# Editing a minibinder against a thioesterase domain-containing protein

The target is a thioesterase domain-containing protein from the Terrabacteria group.

Target sequence: MPFAVKSGIELVSATPGEVVGRLAWSEDLTTADHIMHGGALTTLADSVGAVSAFLNIPSGAARVTTASNAVYARQVRRGVVTAAARPLHVGRKTILVSIDLTDDDGRLVSQVTQSHAVVGDSGF

Starting binder sequence: QFDEEFLKKAGKAFLKPFKEAIAGGNFSLKNMNENVKKLIEENQDELREIFEEVNKKHGHYSFEDLDLEEFAKALQEKFLNALFGHQ

The two are predicted to dock like this:
């Protein structure tokens, strides 16, 4: 389960209103043409999105990702990708999260929208 | 070693401090085990109370004999599942 941990993703900041994560380009995370692997970008988005939802559920409740839709705008060939997750809607049963992934120049790499279900068991 | 009831009660009690550690920006996924160990250290009095409550039922262990390394790893798995379960 700790794929996010193995990927080298770093949480820069995390509040209920915004979660920021970063993932540096490295040869271990790239395709043959030195492009950051799409799976690494997906893992970064999933990580900050999950933390965003987690920080917005009641204590003792759990979250499950139910949908994730990504649009890819740019490839990453070096530097750091920054992901910023913000809740779009925090309901009793549903949390919607927007995640913007940008490169070092501030250009859009990907935009992800996620739906999370709120359930009554934190998995403990 | 520690029993499952202890792990479950400790995990439930530490979920709020875990959320606060994440929100405070003092938490690193890269060093998750170290972060969990710090959380344990900062809350040892509460952990001891939970241990003693569980141990009254079948007590053969002392809190001082608790393998904190093994416990920290088990607690880390619970927290990772809470963050990233069903991905």
């Amino acid at each position: 389960m700790p794929f996010a941990v193995k990927s080298g993703i770093e949480l820069v900041s995390a509040t209920p209103g915004e979660v920021v994560g970063r993932l540096a380009w490295s040869e271990d995370l790239t395709t043959a043409d030195h492009i950051m692997h799409g799976g690494a970008l997906t893992t970064l988005a999933d990580s900050v999105g999950a933390v965003s939802a987690f920080l917005n559920i009641p204590s003792g409740a759990a979250r499950v990702t139910t949908a994730s839709n990504a649009v890819y705008a740019r490839q990453v060939r070096r530097g750091v990708v920054t992901a910023a997750a913000r809740p779009l809607h925090v309901g009793r049963k549903t949390i919607l999260v927007s995640i913007d992934l940008t490169d070092d120049d501030g250009r859009l790499v990907s935009q992800v929208t996620q739906s999370h279900a709120v359930v009554g068991d934190s998995g403990f | 070693q520690f029993d499952e009831e202890f792990l479950k009660k400790a995990g439930k009690a530490f979920l709020k401090p875990f959320k606060e550690a994440i929100a405070g920006g003092n938490f690193s996924l890269k060093n998750m085990n170290e972060n969990v160990k710090k959380l344990i250290e900062e809350n040892q009095d509460e952990l001891r109370e939970i241990f003693e409550e569980v141990n009254k039922k079948h007590g053969h262990y002392s809190f001082e004999d608790l393998d904190l390394e093994e416990f920290a790893k088990a607690l880390q798995e619970k927290f990772l599942n809470a963050l990233f379960g069903h991905q």

All structures and binding outcomes here are computed predictions, with no measurements behind them.

## 1. K19F and G85D

The binder's K19, in helix 1, rests against target F54 and hydrogen-bonds to the target backbone at F54 and I57. Binder loop residue G85 grazes target R63. Predicted affinity is lower than for the parent sequence, here the starting design, and no reliable pose emerges. Phenylalanine cannot make lysine's hydrogen bonds, which may contribute.

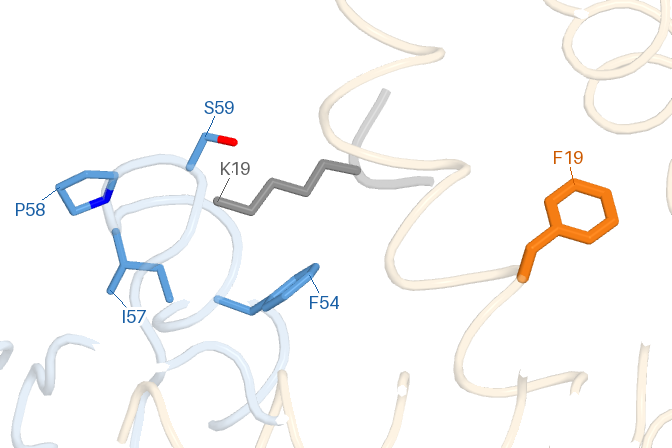
K19F overlaid on the parent's pose, with the old side chain gray, the new one orange, and target F54, I57, P58 and S59 blue. Throughout, dashed lines are the polar contacts of just the one model drawn; the description keeps to bonds found in a majority of the models.

## 2. K12L and K78T

Both binder lysines meet target F124: K12 brushes it from helix 1, while K78 lies against it from helix 3. The variant scores below the parent sequence and cannot be placed confidently. Threonine may be too short to cover the ring as lysine's hydrocarbon stem does.

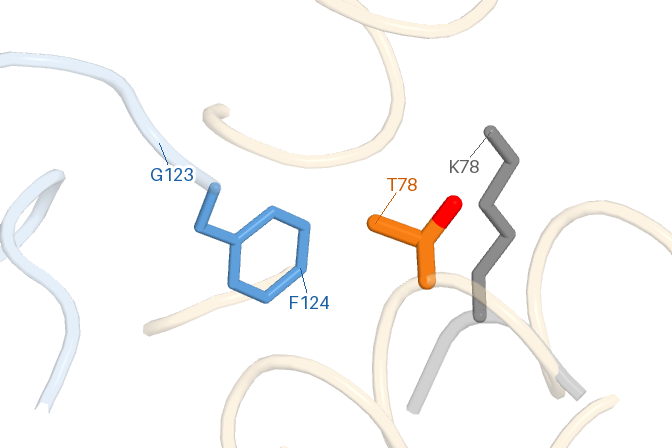
K78T beside target G123 and F124.

## 3. K19E, F79Y and L80F

These edits reverse the charge of the hydrogen-bonding K19 and enlarge two helix 3 residues, F79 against target F124 and L80 against target P2. The modelled interface deteriorates, leaving the pose uncertain. Glutamate cannot donate hydrogen bonds to backbone carbonyls, though crowding from helix 3 could also be responsible.

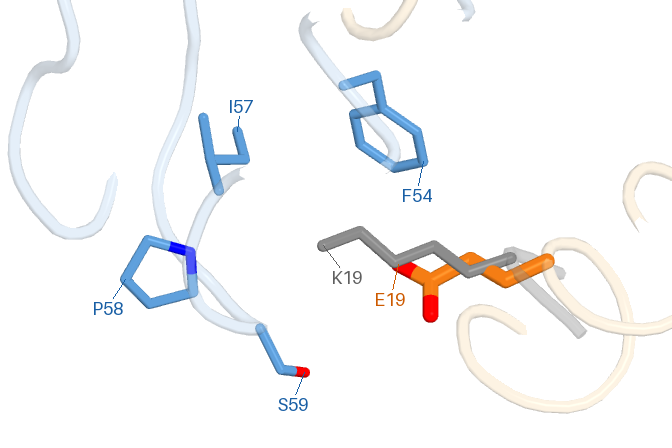
K19E near target F54 and I57.

## 4. A82E and L83V

In helix 3, A82 skims target F54, R63, S122 and F124. Its neighbour L83 contacts target V51 and F54 and makes a backbone hydrogen bond to target R63. Predicted affinity is about the same, so the parent sequence stays. V83 preserves leucine's contacts, while E82 meets target S122 and F124 and hydrogen-bonds to the backbone of target G123. Extra contacts need not bring a gain.

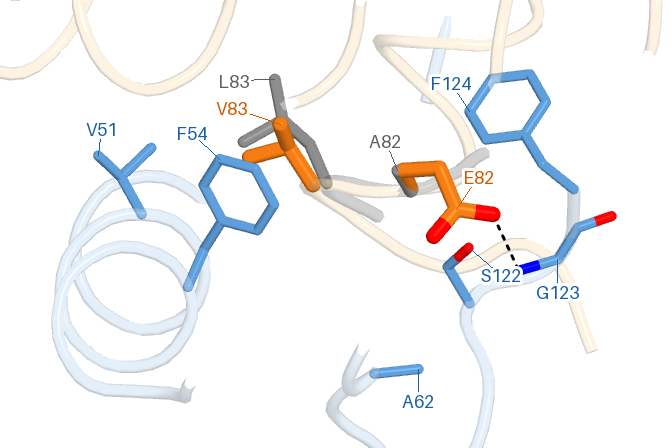
L83V and A82E with target V51, F54, S122, G123 and F124.

## 5. L80I and L83P

Two helix 3 leucines change: L80, which touches target P2, and L83, which touches target V51 and F54. This variant scores below the parent sequence, with no dependable pose. Proline lacks an amide hydrogen and probably distorts the helix where it meets the target.

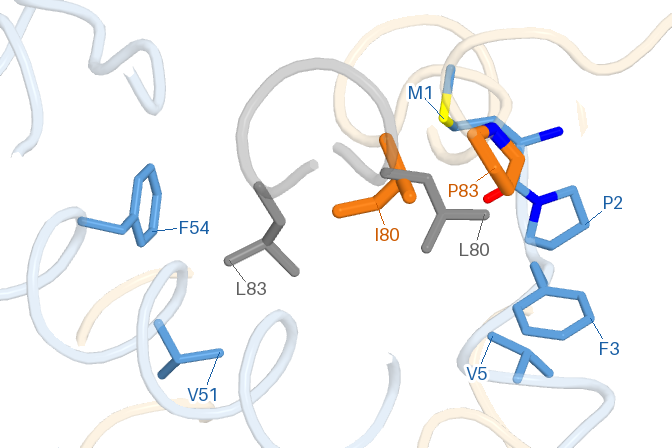
L83P and L80I overlaid on the parent's pose, near target P2, V51 and F54.

## 6. L29G and F84Y

The binder's loop residue L29 leans on target L11, and F84 in helix 3 sits against target S47 and A50. Predicted affinity is lower, and the binder's placement is unresolved. Glycine removes a hydrophobic side chain and tyrosine adds a hydroxyl that may fit poorly; either could explain the loss.

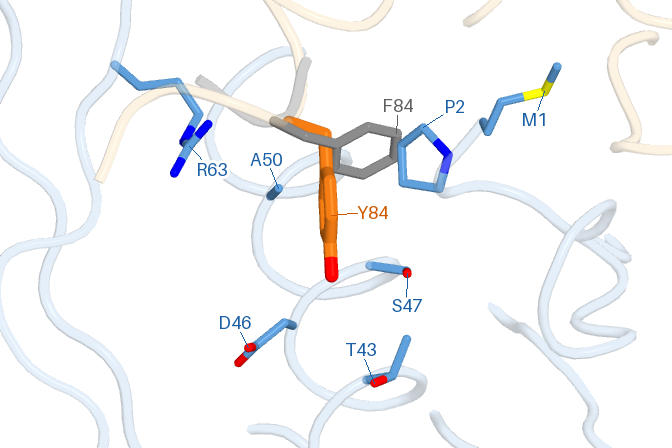
F84Y among target P2, S47, A50 and R63.

## 7. L15Y and Q87F

L15 in helix 1 contacts target F124, while the terminal Q87 only grazes target D46 and A50. The variant scores level with the parent sequence and is not kept. Y15 reaches target F54, S59, G60 and F124 and hydrogen-bonds to the backbone of target A61; F87 meets target V64 and T66. However, K19 loses its hydrogen bond to target F54, perhaps offsetting these additions.

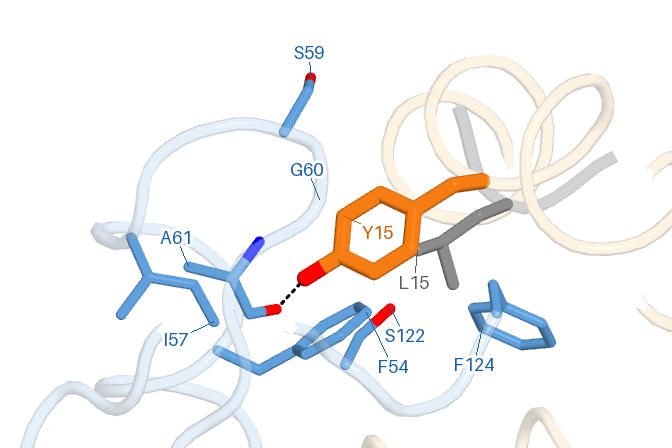
L15Y with target F54, S59, G60, A61 and F124.

## 8. K19R and L83Q

The binder's K19 and L83 both touch target F54, and L83 also covers target V51. The modelled interface deteriorates and no convincing pose remains. Arginine can still donate hydrogen bonds, so the likelier cause is polar glutamine on a hydrophobic patch.

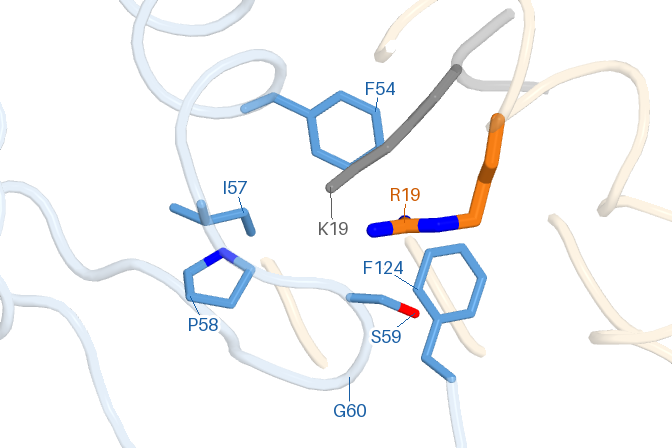
K19R near target F54, I57 and S59.

## 9. K12I and I22R

In helix 1, K12 lightly touches target F124, and I22 nestles against target F54 and L55. Predicted affinity comes out lower, without a trustworthy pose. Burying arginine's charge against two nonpolar side chains is probably costly, although K12I may share the blame.

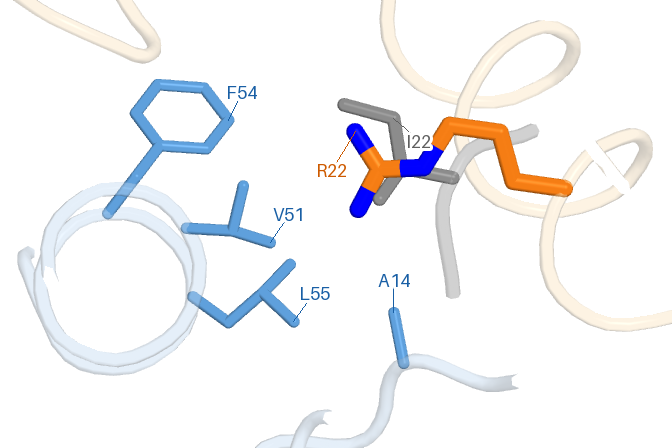
I22R beside target F54 and L55.

## 10. L29F and L83M

L29 contacts target L11 from its loop, and L83 contacts target V51 and F54 from helix 3. Predicted affinity is higher, and both edits enter the parent sequence. F29 stays on target L11. M83 keeps target F54 and the backbone hydrogen bond to target R63, but gives up target V51. A larger ring or a more flexible chain may fit better; the contacts do not distinguish these explanations.

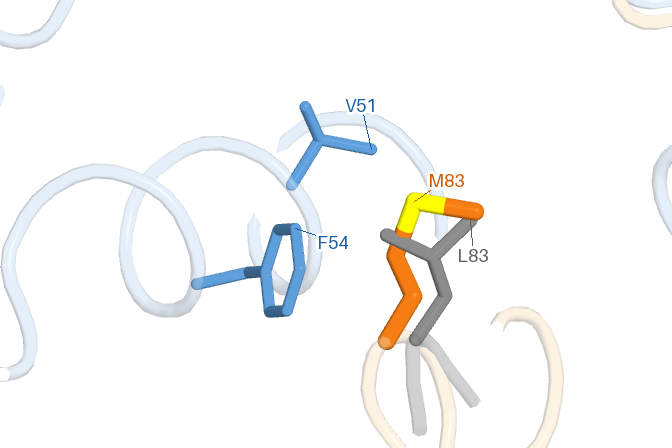
L83M beside target V51 and F54.

## 11. K19R and M83L

Arginine replaces the lysine bonded to the target backbone at F54 and I57, while M83, against target F54, reverts to leucine. The modelled interface holds about steady, and the parent sequence is retained. R19 still touches target F54 and bonds to target I57, and L83 keeps methionine's contacts. Arginine's apparent tolerance here strengthens the suspicion against L83Q in variant 8.

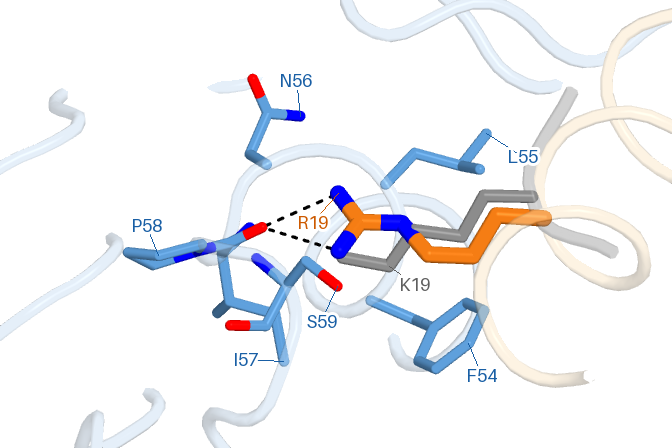
K19R with target F54, L55 and I57.

## 12. K19R, G24L and K78E

The same K19 edit now accompanies changes to G24, a helix 1 residue with no lasting target contact, and K78, which lies against target F124. The combination scores below the parent sequence and yields no reliable pose. Given variant 11, the added bulk at 24 or the charge reversal at 78 seems the likelier cause.

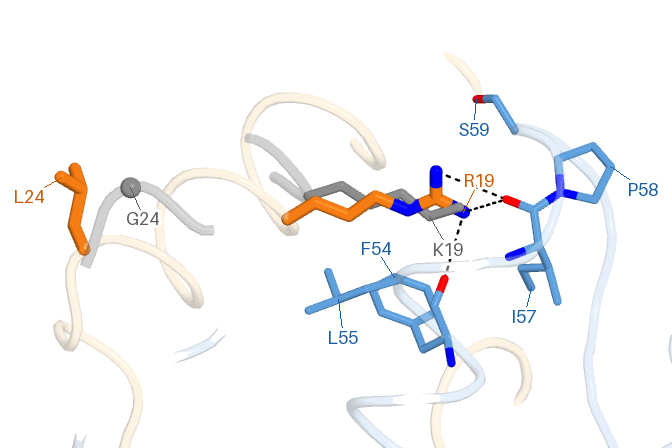
K19R and G24L with target F54, L55 and I57.

## 13. A23V and F84L

A23 in helix 1 brushes target A14 and T15, while F84 contacts target S47, A50 and V51. The modelled interface improves, and both edits are carried forward. V23 reaches target P16, and L84 retains only target S47. Valine may fill spare room, or leucine may sit more comfortably against the target helix than a ring does.

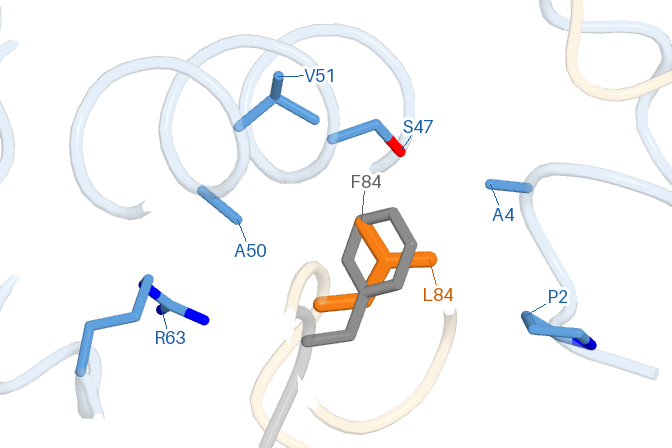
F84L near target S47, A50 and V51.

## 14. K9R, L15E and F18L

All three edits lie in helix 1. K9 has no stable target contact, L15 touches target F54 and F124, and F18 touches target F54. Predicted affinity is much higher, making this the new parent sequence.

E15 lies against target S59 and F124 and hydrogen-bonds to the backbone of target G60. L18 spans target F54 and F124, while R9 stays unengaged. Contacts also shift elsewhere: target F124 gains binder A82 and loses binder K8 and K12, and target F54 gains binder I22. A polar anchor combined with repacking around both rings plausibly explains the gain, but no edit is isolated.

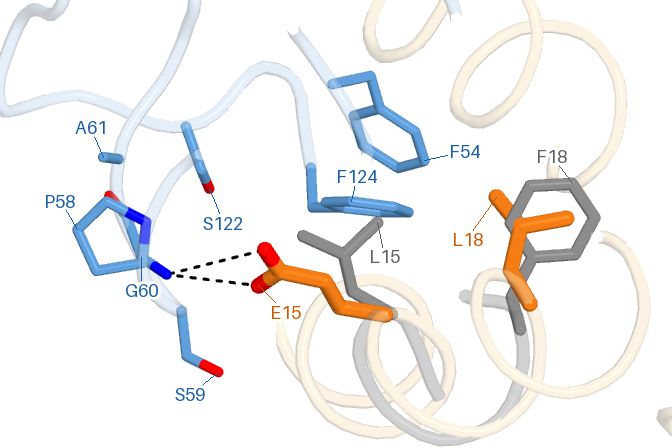
L15E and F18L with target F54, S59, G60 and F124.

## 15. F14L, N35V and E52D

The binder's F14 in helix 1, and N35 and E52 in helix 2, make no persistent target contact. The variant scores below the parent sequence. The replacements make none either, and binder F27 even gains a contact with target L11, so the contacts leave this result unexplained. The binder's own fold may be affected.

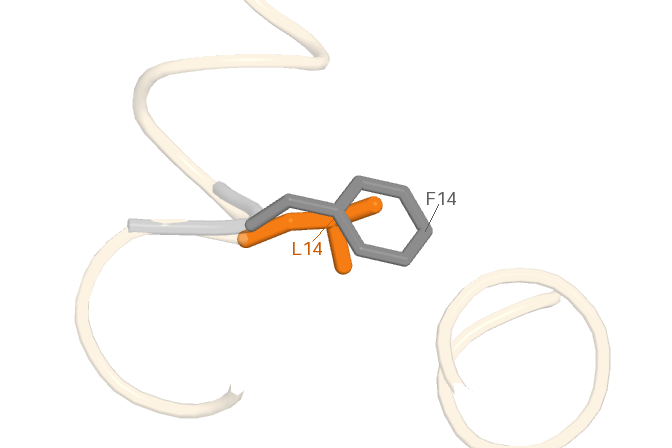
F14L, with no target residue close enough to draw.

## 16. L18K, I22Y and M83Y

The binder's L18, I22 and M83 all press against target F54; L18 also reaches target F124, and I22 target L55. The modelled interface deteriorates sharply, and no credible pose is found. A charge and two bulky rings probably disrupt this hydrophobic cluster.

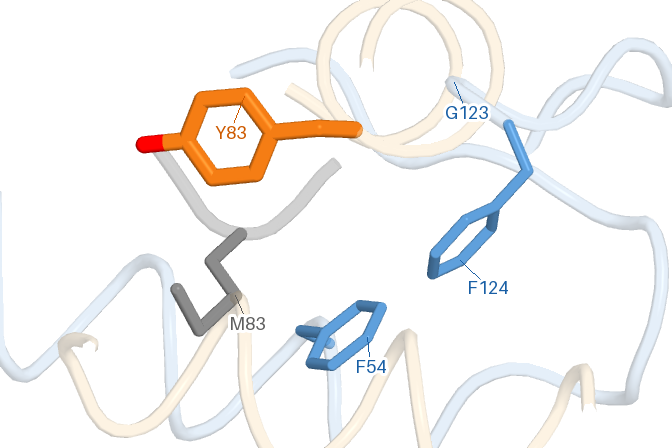
M83Y overlaid on the parent's pose, near target F54, G123 and F124.

## 17. E15R and L18A

In helix 1, E15 bonds to the backbone of target G60, and L18 bridges target F54 and F124. Predicted affinity is far lower, with the binder's position uncertain. Arginine cannot replace glutamate as a hydrogen-bond acceptor, and alanine is probably too short to bridge the rings.

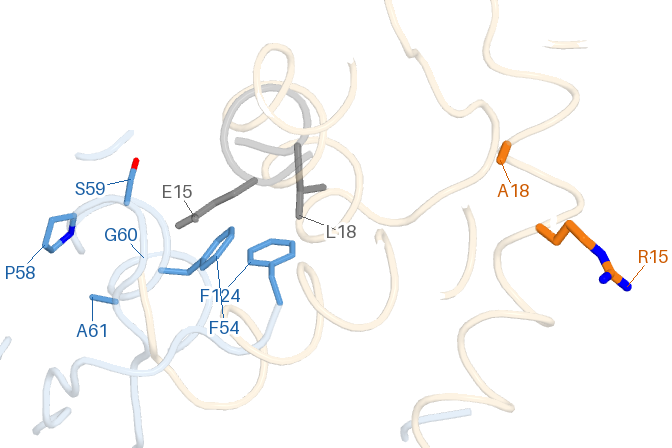
E15R and L18A overlaid on the parent's pose, near target F54, G60 and F124.

## 18. G11A and E15L

G11 in helix 1 grazes target F124, while E15 touches target S59 and F124 and bonds to target G60. The variant scores far below the parent sequence. The pose shifts: L15 meets target F54, A11 has no steady partner, and binder F29, F79 and L80 lose target V5, F124 and P2 respectively, though L84 gains a backbone hydrogen bond to target R63. Glutamate may hold the binder in register, but alanine's added methyl could also displace it.

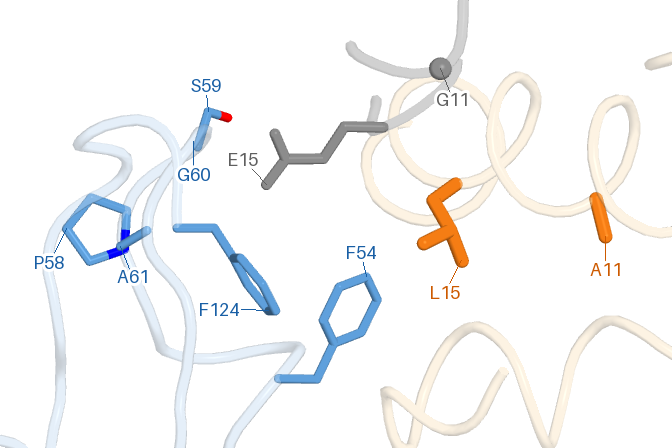
E15L and G11A with target F54, S59, G60 and F124.

## What the predictions favor

The best design is variant 14, which scores far above the start and carries K9R, L15E, F18L, A23V, L29F, L83M and F84L.

Final binder sequence: QFDEEFLKRAGKAFEKPLKEAIVGGNFSFKNMNENVKKLIEENQDELREIFEEVNKKHGHYSFEDLDLEEFAKALQEKFLNAMLGHQ

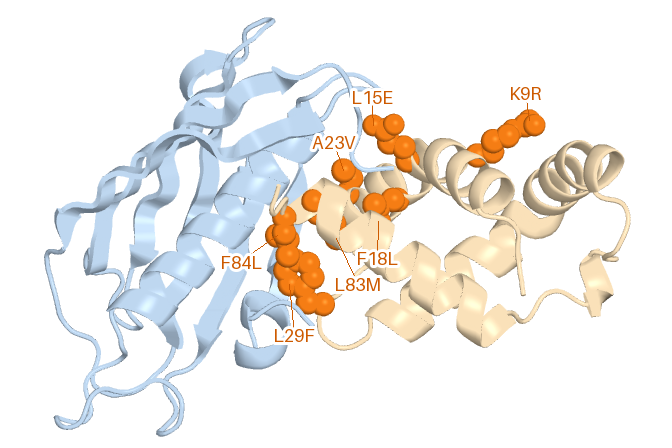
The final complex, with the target pale blue, the binder pale orange and side chains that differ from the start as orange spheres.

The predictions favor nonpolar packing around two target rings. Binder L18, K19, I22 and M83 surround target F54, while binder E15, L18, K78, F79 and A82 surround target F124. Further hydrophobic contacts join binder F29 to target V5, I9 and L11, binder V23 to target L55, and binder L80 to target P2.

Because edits come in groups, individual preferences are inferences. The models favor medium aliphatic side chains at binder positions 18, 22 and 84, methionine or leucine at 83, valine at 23, and a large hydrophobe at 29. They also favor hydrogen bonds to the target backbone, with glutamate accepting at 15 and lysine or arginine donating at 19.

They argue against charge, polarity or proline in the cluster around target F54, removing the donor at binder position 19, cutting back the side chains at 18 or 29 to alanine or glycine, and replacing binder E15 or K78. Even binder positions without target contacts cannot be assumed free to change.